Edits to a minibinder against a SufBD core domain protein

The binder covered a surface made mostly of two beta strands and their connecting loop on a SUF system FeS cluster assembly SufBD core domain-containing protein from Candidatus Beckwithbacteria. All structures here were computed, and each verdict came from a prediction rather than a binding measurement.

Target sequence, possibly one domain of the protein: MKWQVLKPTKANYYLPVEGNLGLVILAKSGKSEIIIDLDKEGKHALILGLVDSDQQDNLELIVTTIHNAPNTHAETMIYGLVRDRAQVQIKGLIQIKKQAQRVTDFLTERILLLSDQSRAIAEPELEIEADEVRASHAATVASIDKDERFYLMSRGVTGVQAEQLIVSGFINQVINRIDDVKIRQQVCLMLKK

Starting binder: NPPIRLSITNAEAEVVRTRSGTTIDAVIPKDPDGSALDPDVEVPRLRFEFDPDGRLVRVEELR

Backbone model:
Amino acid sequence: MKWQVLKPTKANYYLPVEGNLGLVILAKSGKSEIIIDLDKEGKHALILGLVDSDQQDNLELIVTTIHNAPNTHAETMIYGLVRDRAQVQIKGLIQIKKQAQRVTDFLTERILLLSDQSRAIAEPELEIEADEVRASHAATVASIDKDERFYLMSRGVTGVQAEQLIVSGFINQVINRIDDVKIRQQVCLMLKK
Amino acid sequence: NPPIRLSITNAEAEVVRTRSGTTIDAVIPKDPDGSALDPDVEVPRLRFEFDPDGRLVRVEELR
Repeated sequence: MKWQVLKPTKANYYLPVEGNLGLVILAKSGKSEIIIDLDKEGKHALILGLVDSDQQDNLELIVTTIHNAPNTHAETMIYGLVRDRAQVQIKGLIQIKKQAQRVTDFLTERILLLSDQSRAIAEPELEIEADEVRASHAATVASIDKDERFYLMSRGVTGVQAEQLIVSGFINQVINRIDDVKIRQQVCLMLKK
Repeated sequence: NPPIRLSITNAEAEVVRTRSGTTIDAVIPKDPDGSALDPDVEVPRLRFEFDPDGRLVRVEELR
């Protein structure tokens, strides 16, 4: 699998899958559509989105996976942290064309709201024309689980430390999918800054 | 099978399609704020079965 990291600065990106693709998207603000095109038979993509929006950031992110060939596979995980007064809209779109038989695709969108004033929408969408498909989507927009926070605090950590642990666990679900050590280290450094 | 367009926020859905029809398994929250994804709140898992003409032929509650 060939890995690449994308920090969107343009409105539109088009990424045909030439060899199996690992993609990390690091997004904070602005408006971008990223199209991943599975146009060659038997190819697969792992698409990992990390959203880190704060202050008064406004983000619109569309990640579109198109299956144009048979026996293709994709998995998309877009996890977002939304703080302060930031507003985030994430759309994960899976399109499976008529010719793309025997396709599997899994889309997960999870947004963690860290402030009462933060706002987010997670919009998963499946468009299926083919006859042999297994596809799923899940989308959640939620604040920190109060029971999880209280449990950690009962174990001797502060509220701030409990939040940091929950946020770390949330982000690591995505980071742990990066099987290239150098890319994982690069992404971790970019998230700290 | 006819084309499908499915979009459900704060929910989970899995589509399995064969030449014999389509099955959609879904967990759909009763409350639009997404509280149905809380593990302490029991939300039924539903199975929708469609024939190759796109007609709904069965709805079943799963455990």

The binder had 63 residues, so every higher number below belongs to the target. Its first strand paired with target Leu126 and Ile128, while its second ran along the target from Asp131 to Ala139. Each mutant was built from, and compared with, the best design so far, called the incumbent.

Mutant 1. Changing alanine 11 to glycine and glutamate 12 to glutamine, both in the second strand, seemed to help predicted binding. Gly11 kept the backbone hydrogen bond with target Ala139, and Gln12 lay against Ala138 as the glutamate had. Binder Ile8 gained a backbone hydrogen bond to His137. Removing a methyl group and a charge may have let the chain settle closer, but neither edit was tested alone. This became the incumbent.

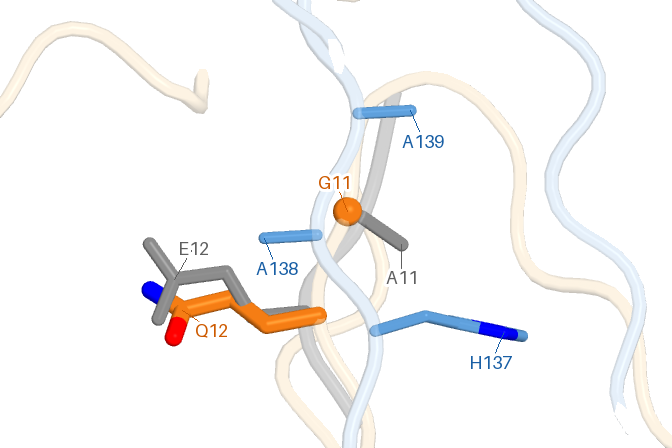
Alanine 11 to glycine and glutamate 12 to glutamine beside His137, Ala138 and Ala139, with old side chains gray, new ones orange and target residues blue. Only one of the repeated predictions is pictured each time, with dashes for its possible hydrogen bonds; the text follows the consensus of the predictions, so the two can differ.

Mutant 2. With alanine 13 to glycine, glutamate 14 to asparagine and arginine 17 to proline, the design was expected to fall far behind the incumbent. It could not be placed reliably on the target. Ala13 and Arg17 had made backbone hydrogen bonds with His137 and Val133, and Glu14 a salt bridge with Arg134. Proline lacks an amide hydrogen and glycine loosens strands, so the pairing may have failed.

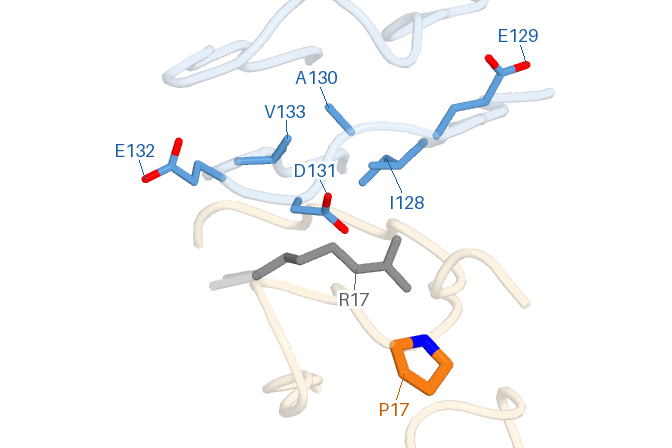
Arginine 17 to proline, overlaid on the earlier pose, near target Ile128 through Val133.

Mutant 3. Isoleucine 4 to phenylalanine, arginine 5 to glutamate and glutamate 14 to arginine gave a design one would expect to bind much more weakly. No trustworthy complex emerged. Ile4 had paired with target Ile128, Arg5 had formed salt bridges with Glu125 and Glu127, and Glu14 one with Arg134. Both charge reversals probably turned attraction into repulsion.

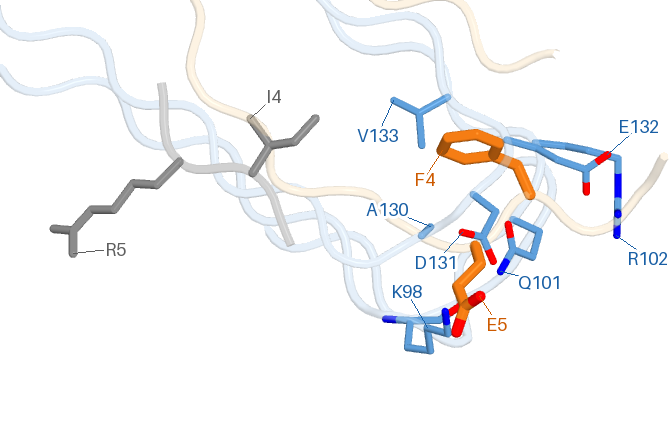
Isoleucine 4 to phenylalanine and arginine 5 to glutamate, overlaid on the earlier pose, with target Lys98, Arg102 and Ala130 through Val133.

Mutant 4. After glutamine 12 to tyrosine, glutamate 14 to glutamine and threonine 18 to lysine, affinity was estimated to be close to the incumbent's. Tyr12 only grazed the target, and Lys18 preserved the backbone bond with Asp131. Gln14 still rested on Ser136 but lost the Arg134 salt bridge, which therefore appeared dispensable in this combination. The edits were not kept.

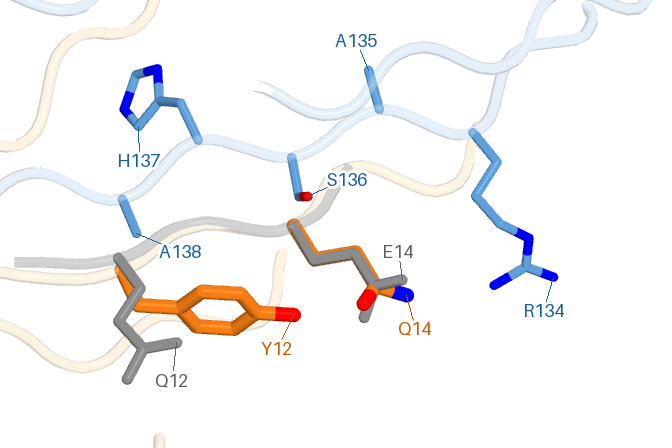
Glutamate 14 to glutamine and glutamine 12 to tyrosine along target Arg134 through Ala138.

Mutant 5. Taken together, isoleucine 4 to phenylalanine and glycine 11 to tyrosine appeared to strongly disfavor binding in the model. Both kept their backbone bonds and added contacts, Phe4 against Ile128 and Tyr11 against Pro124 and His137, with a hydrogen bond to the latter. However, binder Ile8 lost its bond to His137, and Val15 came off Ile128. The rings may have displaced their neighbors.

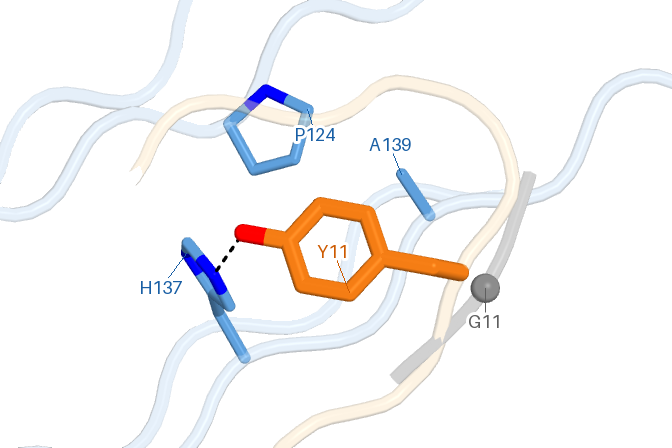
Glycine 11 to tyrosine among target Pro124, His137 and Ala139.

Mutant 6. Glutamate 14 to lysine with valine 15 to phenylalanine seemed to hurt predicted binding badly. Phe15 retained the valine's contacts with Leu126 and Ile128 and also pressed against Val133 and Ala135. Lys14 put a positive charge beside Arg134, where a salt bridge had been. Repulsion was a plausible cause, though crowding by the ring could not be excluded.

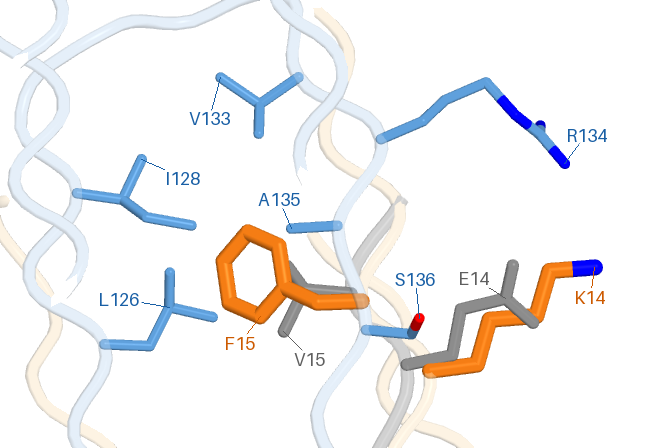
Valine 15 to phenylalanine and glutamate 14 to lysine near target Leu126, Ile128 and Val133 through Ser136.

Mutant 7. A design carrying isoleucine 4 to phenylalanine, arginine 17 to serine and leucine 37 to proline was predicted to come out behind the incumbent. Ser17 kept the backbone pairing with Val133 but gave up the arginine's hydrogen bond to Ala130 and its contact with Asp131, presumably being too short. Phe4 again lay on Ile128, and Pro37 lost a faint contact with Thr140. Binder Ile8 also let go of His137, and Val15 of Leu126.

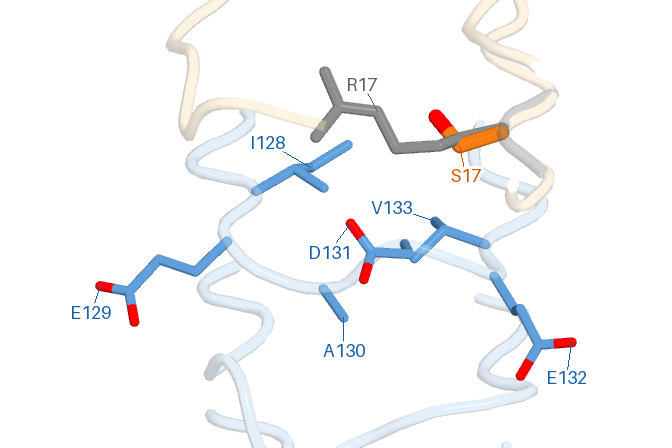
Arginine 17 to serine beside target Ile128 through Val133.

Mutant 8. With threonine 9 to aspartate, glutamate 14 to methionine and arginine 19 to serine, one would expect weaker binding. Met14 touched Phe106, Arg134 and Ser136 but could form no salt bridge, and Ser19 lost the one to Glu132. Asp9, in a loop, remained marginal, while binder Asn10 lost its backbone bond with Ala139. The added nonpolar contact apparently did not cover these losses.

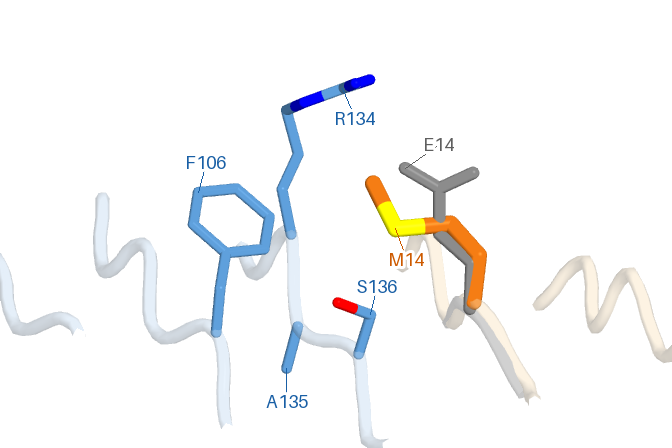
Glutamate 14 to methionine with target Phe106, Arg134, Ala135 and Ser136.

Mutant 9. For glycine 34 to leucine with valine 59 to leucine, estimated affinity stayed near the incumbent's. Neither position, one in a loop and one in the fifth strand, made lasting contact with the target before or after, which fitted the result. The incumbent stayed.

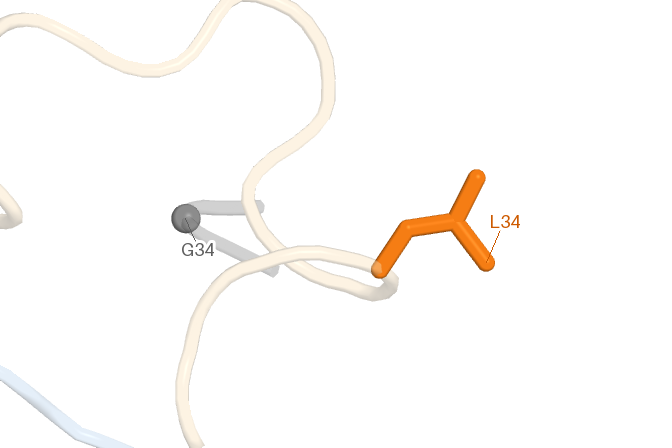
Glycine 34 to leucine, with the old binder overlaid on the new pose and no target residue near enough to draw.

Mutant 10. Serine 35 to aspartate together with proline 44 to leucine appeared to favor binding in the prediction. The loop serine had made no stable contact, whereas Asp35 formed a salt bridge with Arg110, hydrogen-bonded to Thr140 and lay against Ala142. Nearby, binder Leu37 settled onto Arg110 and Ala138, although Asn10 lost its bonds to Ala139 and Val141. The carboxylate suited this basic, polar patch, but Leu44, away from the target in the fourth strand, may have contributed through the fold. This became the incumbent.

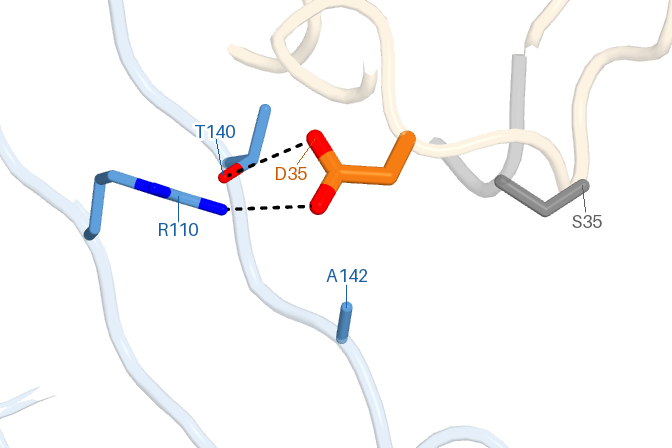
Serine 35 to aspartate with target Arg110, Thr140 and Ala142, the old binder overlaid on the new pose.

Mutant 11. Combining leucine 6 to methionine, arginine 17 to tryptophan and leucine 37 to alanine seemed to do severe harm, and the prediction found no dependable binding position. Leu6 had rested on Leu126 and His137, Arg17 on Asp131, and Leu37 on Arg110, Ala138 and Thr140. Three separate anchors were disturbed at once, so the blame could not be assigned.

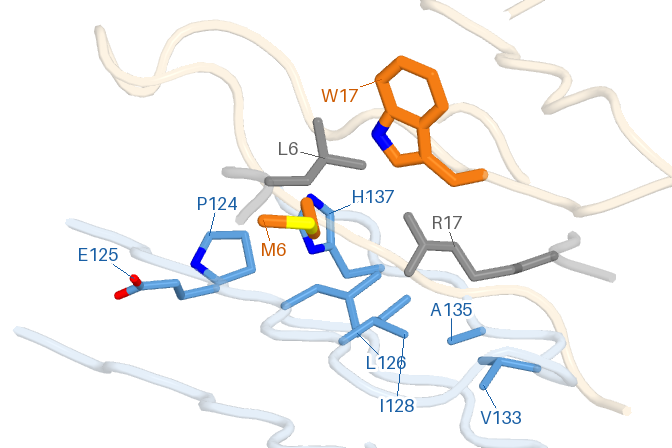
Arginine 17 to tryptophan and leucine 6 to methionine, overlaid on the earlier pose, near target Leu126, Ile128, Val133 and His137.

Mutant 12. With alanine 13 to serine and arginine 19 to histidine, the design was expected to test level with the incumbent. Ser13 kept its backbone pairing with His137 and added another hydrogen bond to it, while binder Ile8 lost its own, perhaps an even trade. His19 lay against Asp131 and Glu132, which the arginine had only brushed in this incumbent. Neither edit was kept.

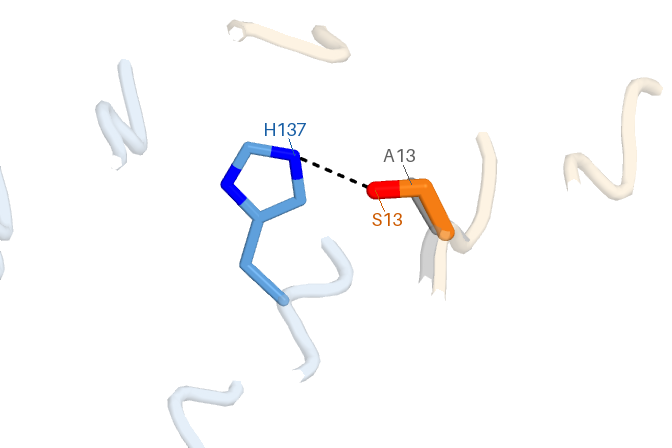
Alanine 13 to serine beside target His137.

Mutant 13. Arginine 5 to serine plus arginine 17 to glutamine would be expected to bind far less tightly. Ser5 lost the salt bridge and packing with Glu127. Gln17 reproduced the arginine's contacts with Ala130, Asp131 and Val133, but without its charge. Removing two positive charges facing an acidic stretch of the target was a likely explanation.

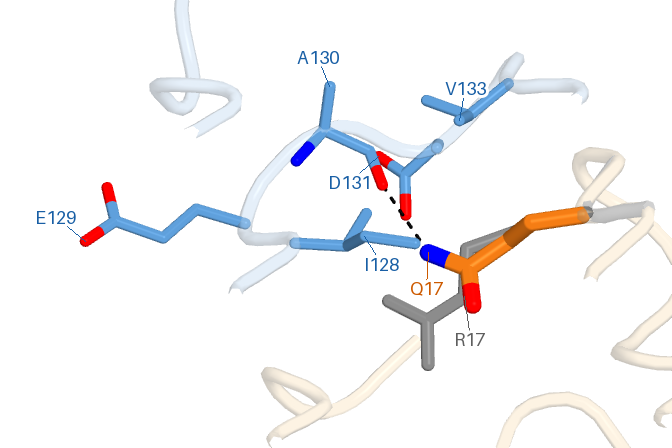
Arginine 17 to glutamine near target Ile128 through Asp131 and Val133.

Mutant 14. With asparagine 1 to aspartate and arginine 17 to glutamine, affinity was estimated to be far below the incumbent's. Asp1 lost the terminal hydrogen bond to Asp131, and Gln17 again kept its contacts. Arg5 was present this time, so suspicion fell on a less positive binder surface near the target's acidic loop, though the two edits could not be separated.

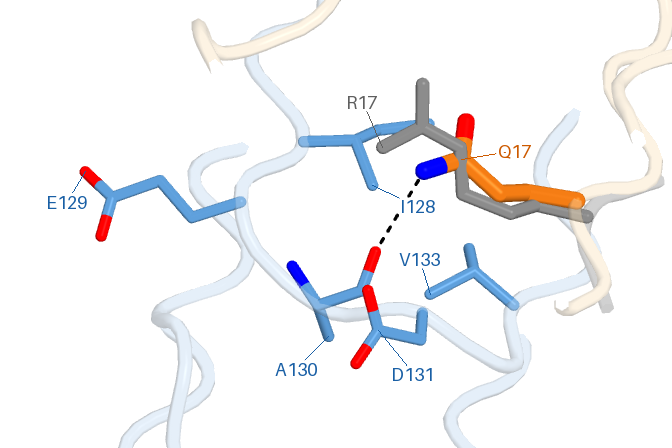
Arginine 17 to glutamine with target Glu129, Ala130, Asp131 and Val133.

Mutant 15. Arginine 5 to glycine with isoleucine 8 to tyrosine appeared to disfavor modelled binding. Gly5 gave up the Glu127 salt bridge and may have loosened the first strand. Tyr8 still hydrogen-bonded to His137 and reached Pro124 as well, but binder Asp35 lost its bond to Thr140 and its contact with Ala142. Once more, extra aromatic contact came with losses elsewhere.

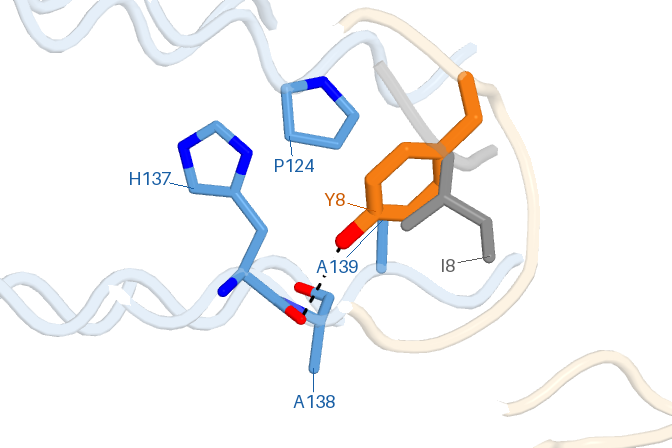
Isoleucine 8 to tyrosine near target Pro124 and His137 through Ala139.

Mutant 16. Alanine 26 to valine, valine 59 to leucine and glutamate 60 to threonine seemed to help predicted binding. These positions, in the third and fifth strands, had no lasting target contact before or after, so contacts did not explain the gain. Valine and threonine favor beta strands and may have steadied the binder's sheet. All three edits passed into the new incumbent.

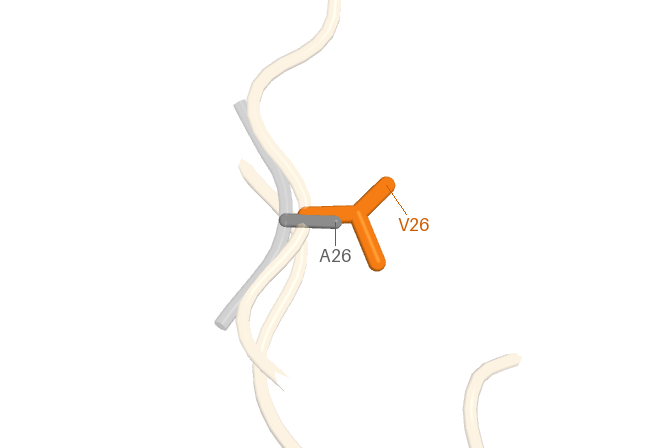
Alanine 26 to valine, with no target residue near enough to draw.

Mutant 17. With proline 3 to leucine, arginine 17 to glutamate and aspartate 35 to glutamate, the design was predicted to land far behind the incumbent. Its placement on the target was uncertain. Pro3 had only skimmed Ile128, but Arg17 had lain against Asp131, and Asp35 had bonded to Thr140. Glu17 probably faced repulsion from the acidic loop, and the longer Glu35 may have fitted poorly.

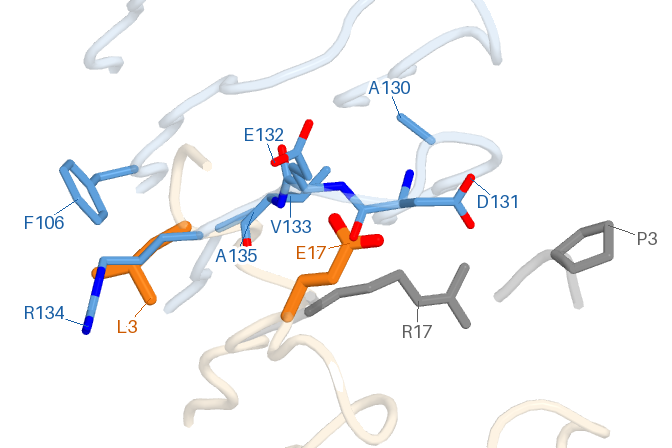
Arginine 17 to glutamate and proline 3 to leucine, overlaid on the earlier pose, with target Phe106 and Ala130 through Ala135.

The best design overall was mutant 16, which also carried the edits of mutants 1 and 10. It was predicted to bind far better than the starting design, with a confidently modelled interface.

Final binder: NPPIRLSITNGQAEVVRTRSGTTIDVVIPKDPDGDALDPDVEVLRLRFEFDPDGRLVRLTELR

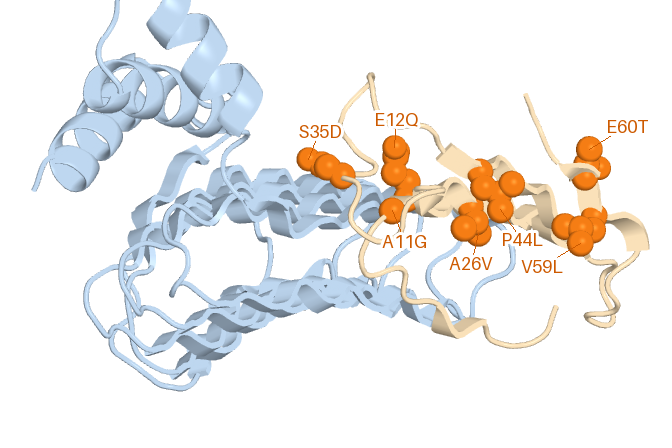
The final complex, with the target pale blue, the binder pale orange and side chains that differ from the start as orange spheres.

The predictions favored a binder that paired with both target strands, through the backbones of binder residues 4 and 6 on one side and 11, 13, 15, 17 and 18 on the other. They favored a small residue at 11 with glutamine at 12, alanine or serine at 13, and compact nonpolar side chains at 4, 6 and 15 near target Leu126 and Ile128. Arginine was preferred at 5 and 17, facing the acidic stretch from Glu125 to Glu132. Every mutant that replaced either one did worse, although always with other edits, and Arg5's salt bridges were absent from the final model. Position 14, opposite Arg134, suited glutamate and tolerated glutamine.

Binder Asp35 and Leu37 supplied a further foothold around target Thr140, Ala142 and Arg110, though the final model did not retain the Asp35 salt bridge. Strand-forming residues away from the interface also accompanied a gain. The predictions argued against positive charge at 14, negative charge at 1, 5 or 17, proline in the paired strand, and aromatic rings at 4, 8, 11 or 15, even where those rings added contacts.